The target was proteinase inhibitor I13 from Asteraceae, with the sequence: MNKVCAWMINTGKDSWPELVGAKGEAAAATIEKENPLVNAIVILEGTPTPRDFRCDRVWVWVNDKGVVTRTPIIT

The starting nanobody, numbered sequentially along its chain, was: QVQLVESGGGLVQVGGSLRLSCVVSGSTSKYNLMGWYRQAPGKRREMVADISGTGYANYAGSVKGRFTISRDNAKKTSYLQMNNVKPEDTGVYYCRLISYRDYWGQGTQVTVSS

A model of the two together, with the target as the first chain:
């Protein structure tokens, strides 16, 4: 069974492990440039998030210095 | 410092329409999520709708087809257009901003009457 986002074609980069350690806003800009179908949202570790899954959203989790702490992925 | 101010709440008749606004003041990241939540008396606060910076919206099932969320990034404002309101839409409506941190407005009352 294909995942909901599996039919995204050709521009469907869905993970950015190389951005861990980058500044959050720079990472968000890179994500939106590399996949124009998603929005990146910069969010501090520990912030409650909606419990849904979406093909257009990437959480850019940062620490209190604004540095990316998790691999950004479409969720 | 970031502040969220809701407006537009009030009394509306069943089947009517109402538009809520939430203005964000203060410095925020443009990589954010704006949303609307509501809380009826005796119930938990629930998500109604949210919208990303490029305008992709998501809705609770109970409001799909009746409510529309939108945003004006230049004015730092989100809107909730409530159409065909029902008695169960009564409650306090809170705007939320996720922009680095989690921010909430103070709420605006919506009361649906027959």
């Amino acid at each position: 069974m294909n995942k909901v986002c599996a039919w995204m074609i050709n521009t469907g980069k869905d993970s950015w492990p190389e951005l861990v350690g980058a500044k959050g806003e720079a990472a968000a800009a890179t994500i939106e440039k590399e996949n124009p179908l998603v929005n990146a949202i910069v969010i501090l570790e520990g912030t409650p998030t909606p419990r849904d899954f979406r093909c257009d959203r990437v959480w850019v989790w940062v620490n209190d210095k604004g540095v990316v702490t998790r691999t950004p992925i479409i969720t | 410092q970031v502040q969220l101010v809701e407006s537009g709440g009030g009394l509306v008749q069943v089947g009517g329409s109402l538009r809520l606004s939430c203005v964000v003041s203060g410095s925020t990241s443009k990589y954010n999520l704006m949303g609307w939540y509501r809380q009826a008396p005796g119930k938990r606060r629930e998500m109604v709708a949210d919208i990303s910076g490029t305008g992709y919206a998501n809705y609770a099932g109970s409001v799909k087809g009746r409510f529309t969320i939108s945003r004006d990034n230049a004015k730092k404002t989100s809107y909730l257009q409530m159409n065909n309101v029902k008695p169960e839409d009564t409650g306090v409506y809170y705007c939320r901003l996720i922009s680095y941190r989690d921010y909430w407005g103070q709420g605006t009352q919506v009361t649906v009457s027959s």

No binding measurements entered this work; all structures and outcomes were predicted.

The first trial changed the binder's Y to P at position 31, S to T at 99 and R to N at 101. Judged against the starting design, the predicted hold on the target was far looser. Binder Y31 had rested against target E25, A28, A29 and E32 and bonded to the V42 backbone. Proline may have distorted CDR1, but the variant could not be placed reliably, and no change was tested alone.

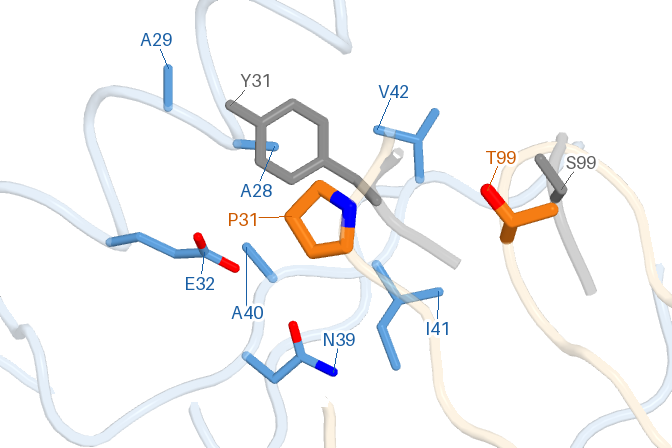
Y to P at 31 and S to T at 99 near target E32 and V42, with old side chains gray, new ones orange and target residues blue. Dashes in these pictures mark polar contacts in a single prediction; some don't hold up in repeat predictions, and the text doesn't count them.

The second trial, S to G at position 29 and Y to Q at 31, was predicted to be beneficial, and became the best design so far. Binder position 29 gave up its hydrogen bond to target E25, while Q31 traded broad aromatic packing and a backbone bond for a hydrogen bond to the helical target residue E32. An amide is a natural donor to a carboxylate, although new bonds from neighbouring binder residues to target N39 and D56 may also have helped.

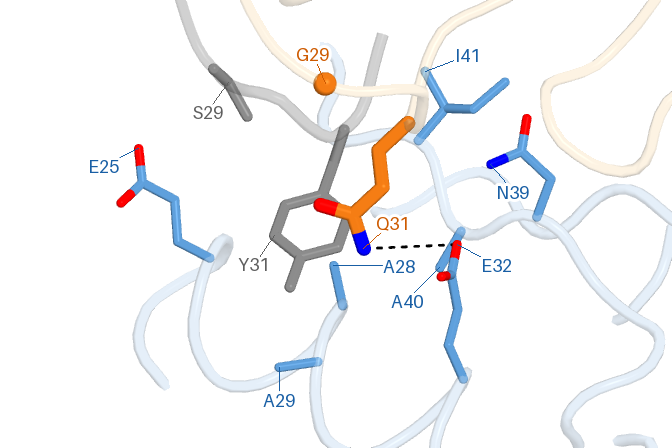
Y to Q at 31 and S to G at 29 near target E25 and E32.

The third trial changed I to M at position 98 and D to T at 102, and predicted binding declined sharply. Binder M98 kept target P50 and W59 but exchanged I43 for T49, suggesting a poorer fit to this hydrophobic patch. Binder T102 bonded to the target's P48 backbone, while binder R96 stopped doing so.

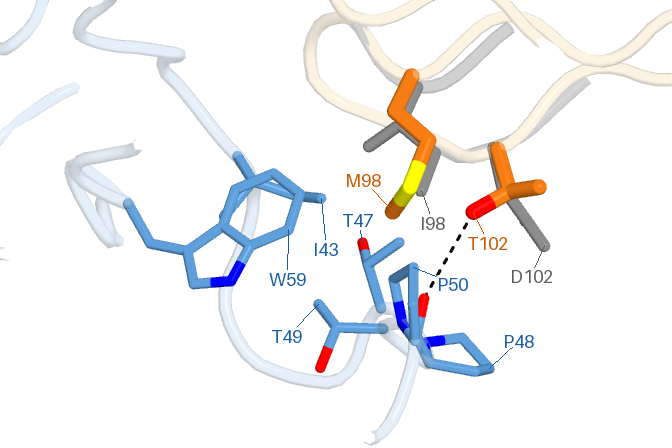
I to M at 98 and D to T at 102 near target I43, P48 and W59.

With D to W at position 50, I to V at 51 and I to Q at 98, computed affinity appeared far lower. No dependable pose emerged. Tryptophan could not preserve binder D50's salt bridge to target R54, and glutamine put a polar group where I98 had met a hydrophobic surface; either could have been costly.

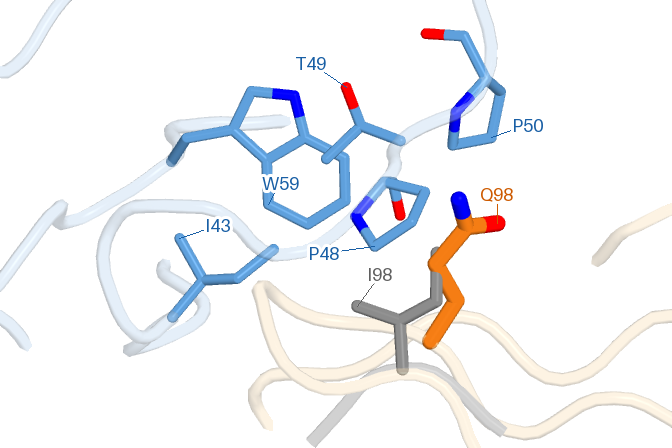
I to Q at 98, overlaid on the earlier pose, near target I43, P50 and W59.

Once Y to V at position 56, Y to H at 100 and D to E at 102 were in the sequence, predicted affinity was much lower. Binder V56 no longer reached target W7, H100 lost packing against L44 and V62, and E102 lost P48. Most backbone bonds at these positions survived, pointing to reduced side-chain packing as a possible cause.

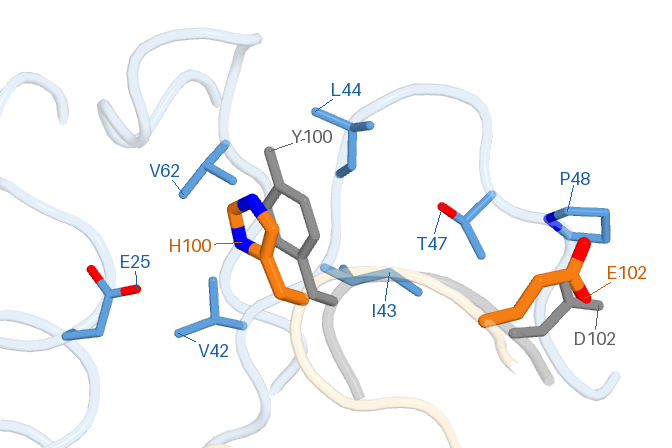
Y to H at 100 and D to E at 102 near target L44, T47 and V62.

In the variant with S to M at position 52 and Y to T at 56, modelled recognition of the target was poorer. Binder M52 spread across target N39, I41, R54 and R57 but forfeited serine's hydrogen bond to D56. Binder T56 lacked the former ring's packing, and Q31 lost its bond to target E32. The added bulk apparently did not compensate.

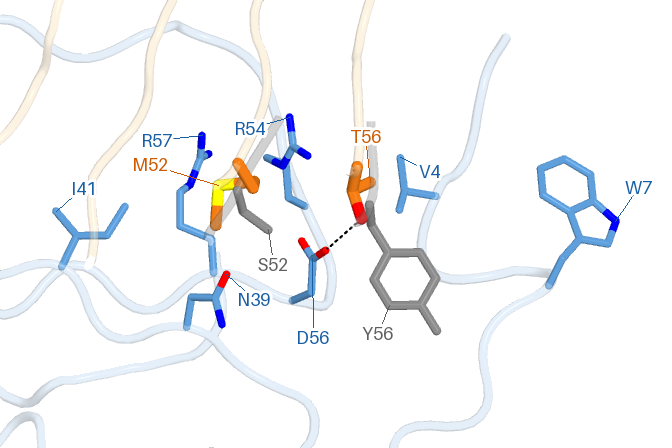
S to M at 52 and Y to T at 56 near target W7, N39 and D56.

The seventh trial changed I to E at position 51 and D to N at 102. Against the best design so far, its predicted hold was far looser. Binder N102 only grazed target T47 and P48, where aspartate had packed. Binder E51 remained marginal to the interface, so its charge may have acted indirectly, unsettling CDR2, which lost contacts with target V38 and N39.

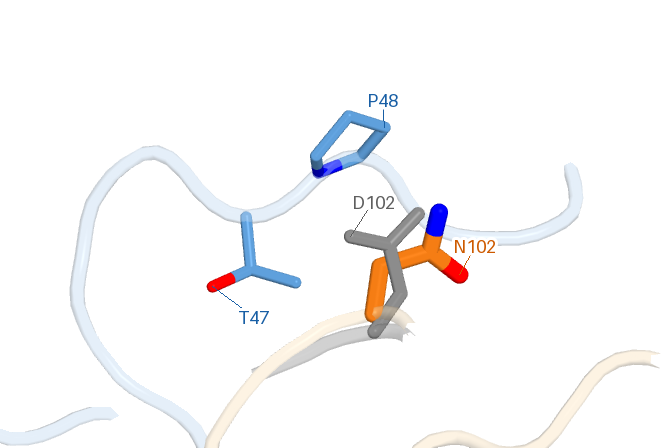
D to N at 102 near target T47 and P48.

For K to N at position 30, Q to N at 31 and N to Q at 58, the computed verdict was beneficial, and all three changes were carried forward. Binder position 30 surrendered a salt bridge to target E32, but the shorter N31 bonded to both E32 and the A40 backbone. The longer binder Q58 bonded to target D52 and lay against R54, both of which asparagine had only brushed. Better-matched amide lengths plausibly outweighed the lost charge pair.

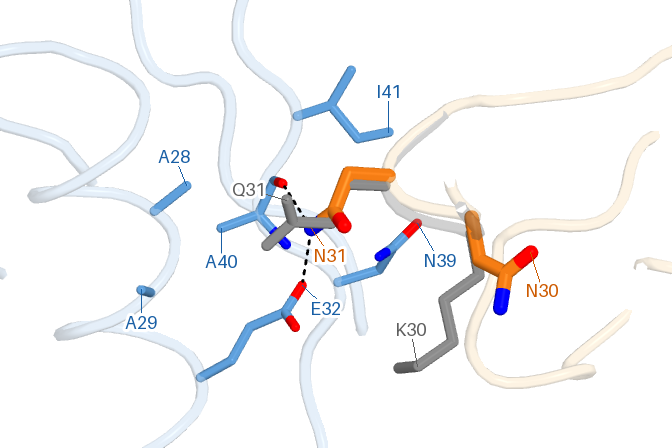
Q to N at 31 and K to N at 30 near target E32, N39 and A40.

The ninth trial changed Y to W at position 100 and D to L at 102; predicted binding was essentially unchanged, and neither was retained. Binder W100 preserved tyrosine's contacts, packed more widely and bonded to target E25, while binder L102 settled against target P48. The site evidently accommodated a larger ring without rewarding it in this combination.

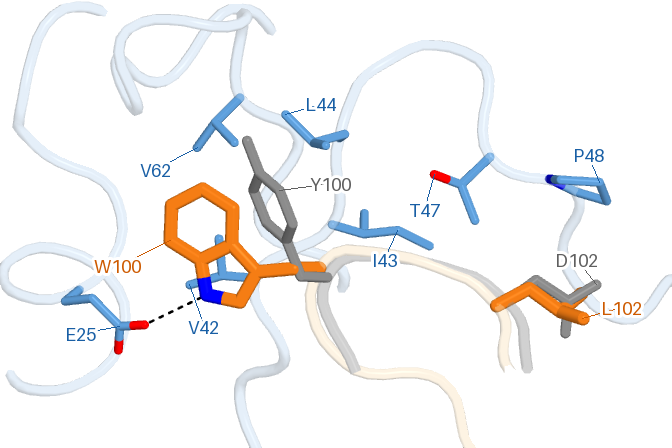
Y to W at 100 and D to L at 102 near target E25, P48 and V62.

With N to Y at position 31, S to Y at 52 and I to L at 98, predicted affinity seemed about the same, and the best design so far stood. The pose shifted. Binder Y31 regained its packing on the target helix, Y52 bonded to target R54 and D56, and L98 kept target P50 and W59 but lost I43. Gains and losses may have cancelled.

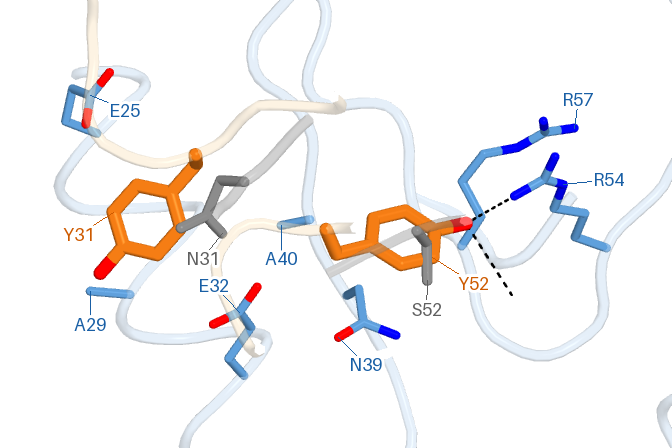
N to Y at 31 and S to Y at 52 near target E32, N39 and R54.

Once I to V at position 51, Q to E at 58 and R to I at 96 were introduced, expected affinity was far lower. The variant had no trustworthy pose. Binder Q58 had bonded to target D52, which glutamate would tend to repel, though losing binder R96 beside target P48 to P50 may also have mattered.

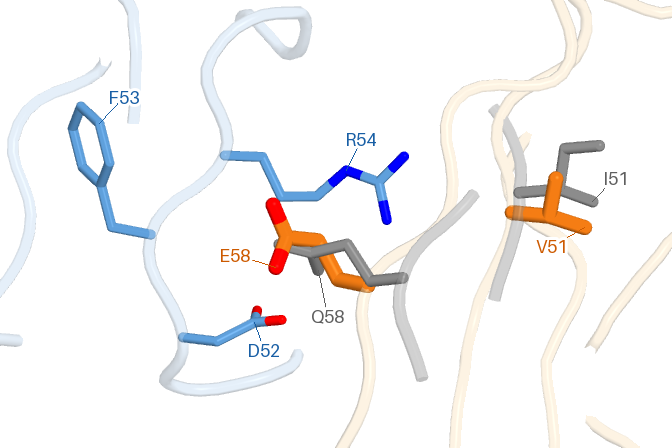
Q to E at 58 and I to V at 51 near target D52 and R54.

In the variant with N to Y at position 31 and Q to G at 58, predicted recognition was much poorer. Binder Y31 again lay on the target helix in a shifted pose, while G58 lost the bond to target D52 and the packing on R54. Because Y31 had been tolerated in the tenth trial, glycine was the likelier cause, although the accompanying changes differed.

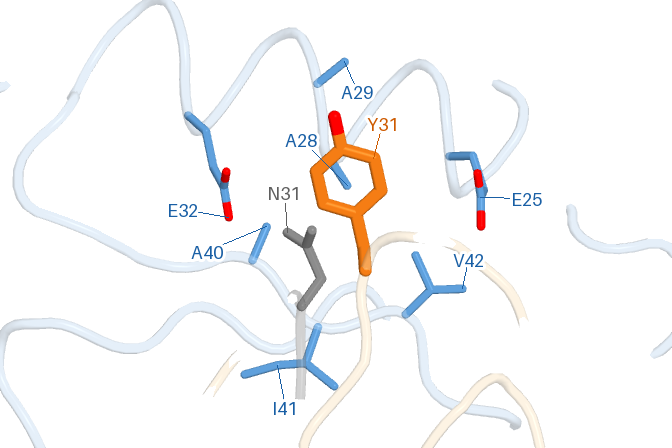
N to Y at 31 near target A28, E32 and V42.

The thirteenth trial changed A to W at position 57, S to T at 99 and R to K at 101. Relative to the best design so far, the modelled hold was far looser. The original residues had only skimmed the target, and no reliable complex was obtained, so the contacts left this result unexplained.

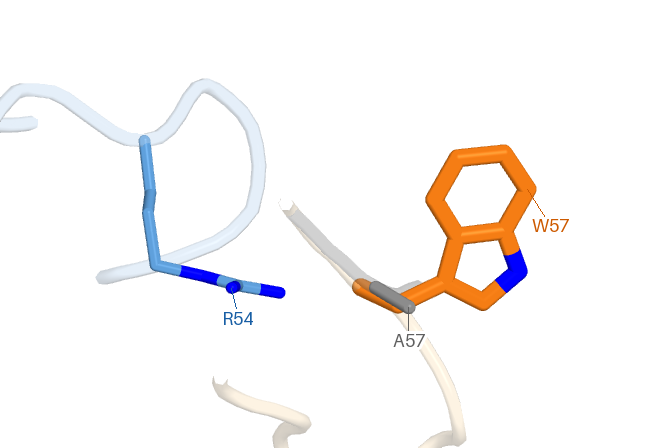
A to W at 57, overlaid on the earlier pose, near target R54.

The combination of N to T at position 32, I to D at 51 and A to Y at 57 was predicted to be strongly detrimental. Binder T32 gained a backbone bond to target N39 as binder G53 lost its own, and Y57 scarcely met target R54. As in the seventh trial, an acid at position 51, which usually faces a nanobody's core, may have disturbed CDR2.

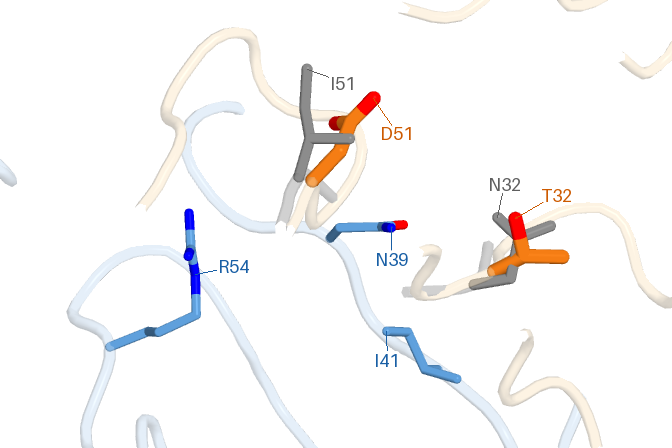
N to T at 32 and I to D at 51 near target N39 and R54.

The fifteenth trial changed I to Y at position 98 and R to L at 101, and predicted binding fell steeply. The binder's placement became uncertain. Its I98 had fitted against target I43, P50 and W59, where tyrosine may have been too large, whereas its R101 had made only glancing contact.

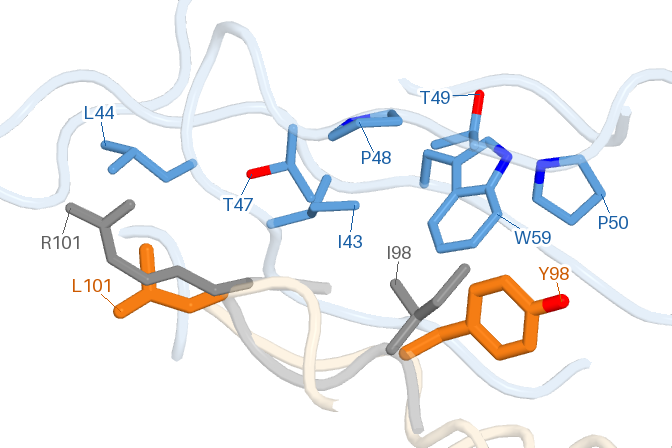
I to Y at 98 and R to L at 101 near target I43, L44 and W59.

With D to N at position 50, Q to D at 58 and D to L at 102, computed affinity appeared far lower. The pose moved, and none of the new residues engaged the target consistently. Neutralising binder D50 removed its close approach to the like-charged target D52, but also its salt bridge to R54, while binder D58 probably introduced fresh repulsion.

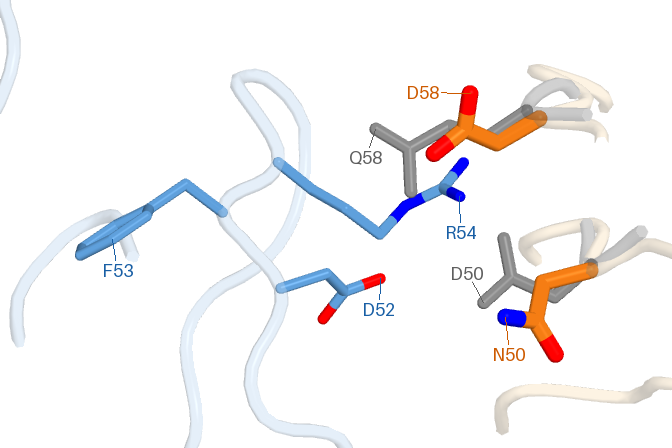
Q to D at 58 and D to N at 50 near target D52 and R54.

Once N to Q at position 31, S to N at 52 and Y to F at 100 were in place, predicted affinity was much lower. Binder Q31 kept target E32 but lost the A40 backbone, N52 still bonded to target D56, and F100 reproduced tyrosine's contacts. Even with some packing lost by binder L33 and T54, these modest differences did not explain so large a decline.

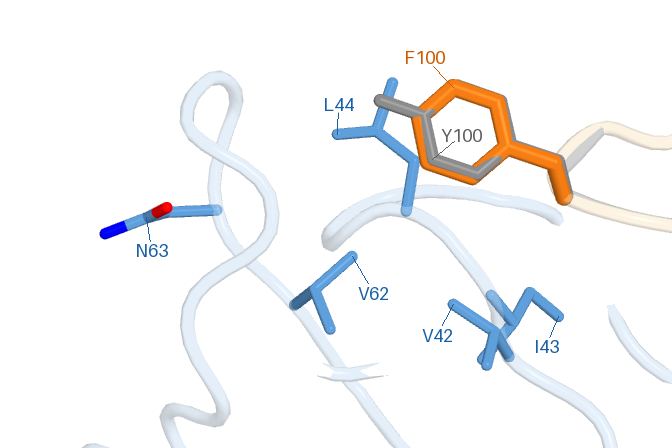
Y to F at 100 near target V42, L44 and V62.

In the variant with D to E at position 50, Y to N at 56 and R to P at 96, modelled recognition was far poorer. No credible pose was found. Glutamate may have misaligned the salt bridge to target R54, asparagine lacked the ring that had rested on target M8, and proline could have strained the base of CDR3.

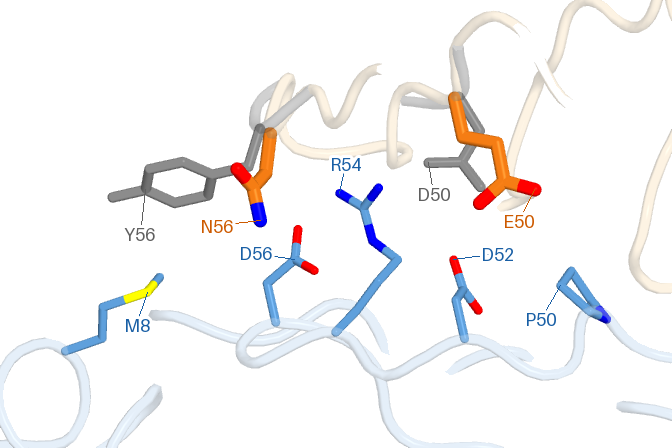
Y to N at 56 and D to E at 50, overlaid on the earlier pose, near target M8, D52 and R54.

The best design overall came from the eighth trial and was predicted to bind far better than the start, with a confidently modelled interface. It carried S to G at position 29, K to N at 30, Y to N at 31 and N to Q at 58: QVQLVESGGGLVQVGGSLRLSCVVSGSTGNNNLMGWYRQAPGKRREMVADISGTGYAQYAGSVKGRFTISRDNAKKTSYLQMNNVKPEDTGVYYCRLISYRDYWGQGTQVTVSS

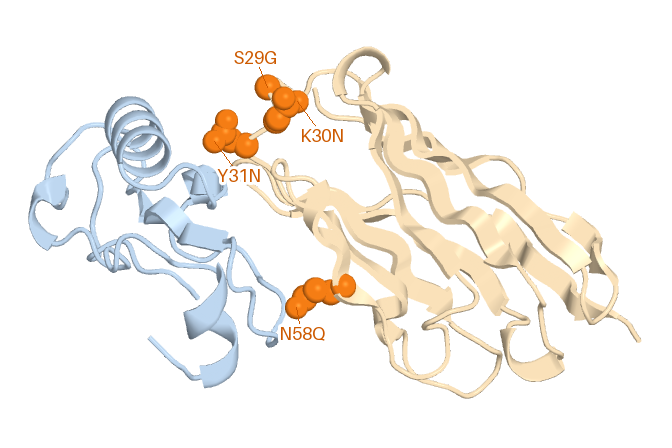
The final complex, with the target pale blue, the binder pale orange and side chains differing from the start as orange spheres.

Since changes always came in groups, preferences at single positions remained inferences. On the polar side of the interface, the predictions favoured a short amide at binder position 31 for target E32 and A40, aspartate at 50 for target R54, and glutamine at 58 for target D52. They also favoured hydrogen-bonding side chains at binder positions 52 and 54, facing target N39 and D56, and an aromatic ring at binder position 56. On the hydrophobic side, they favoured binder I98 against target I43, P50 and W59, and tyrosine or tryptophan at binder position 100, covering target L44 and V62 while pairing with the V42 and L44 backbone. They argued against acids at binder positions 51 and 58, glycine at 58, proline at 31 or 96, and methionine, glutamine or tyrosine at 98.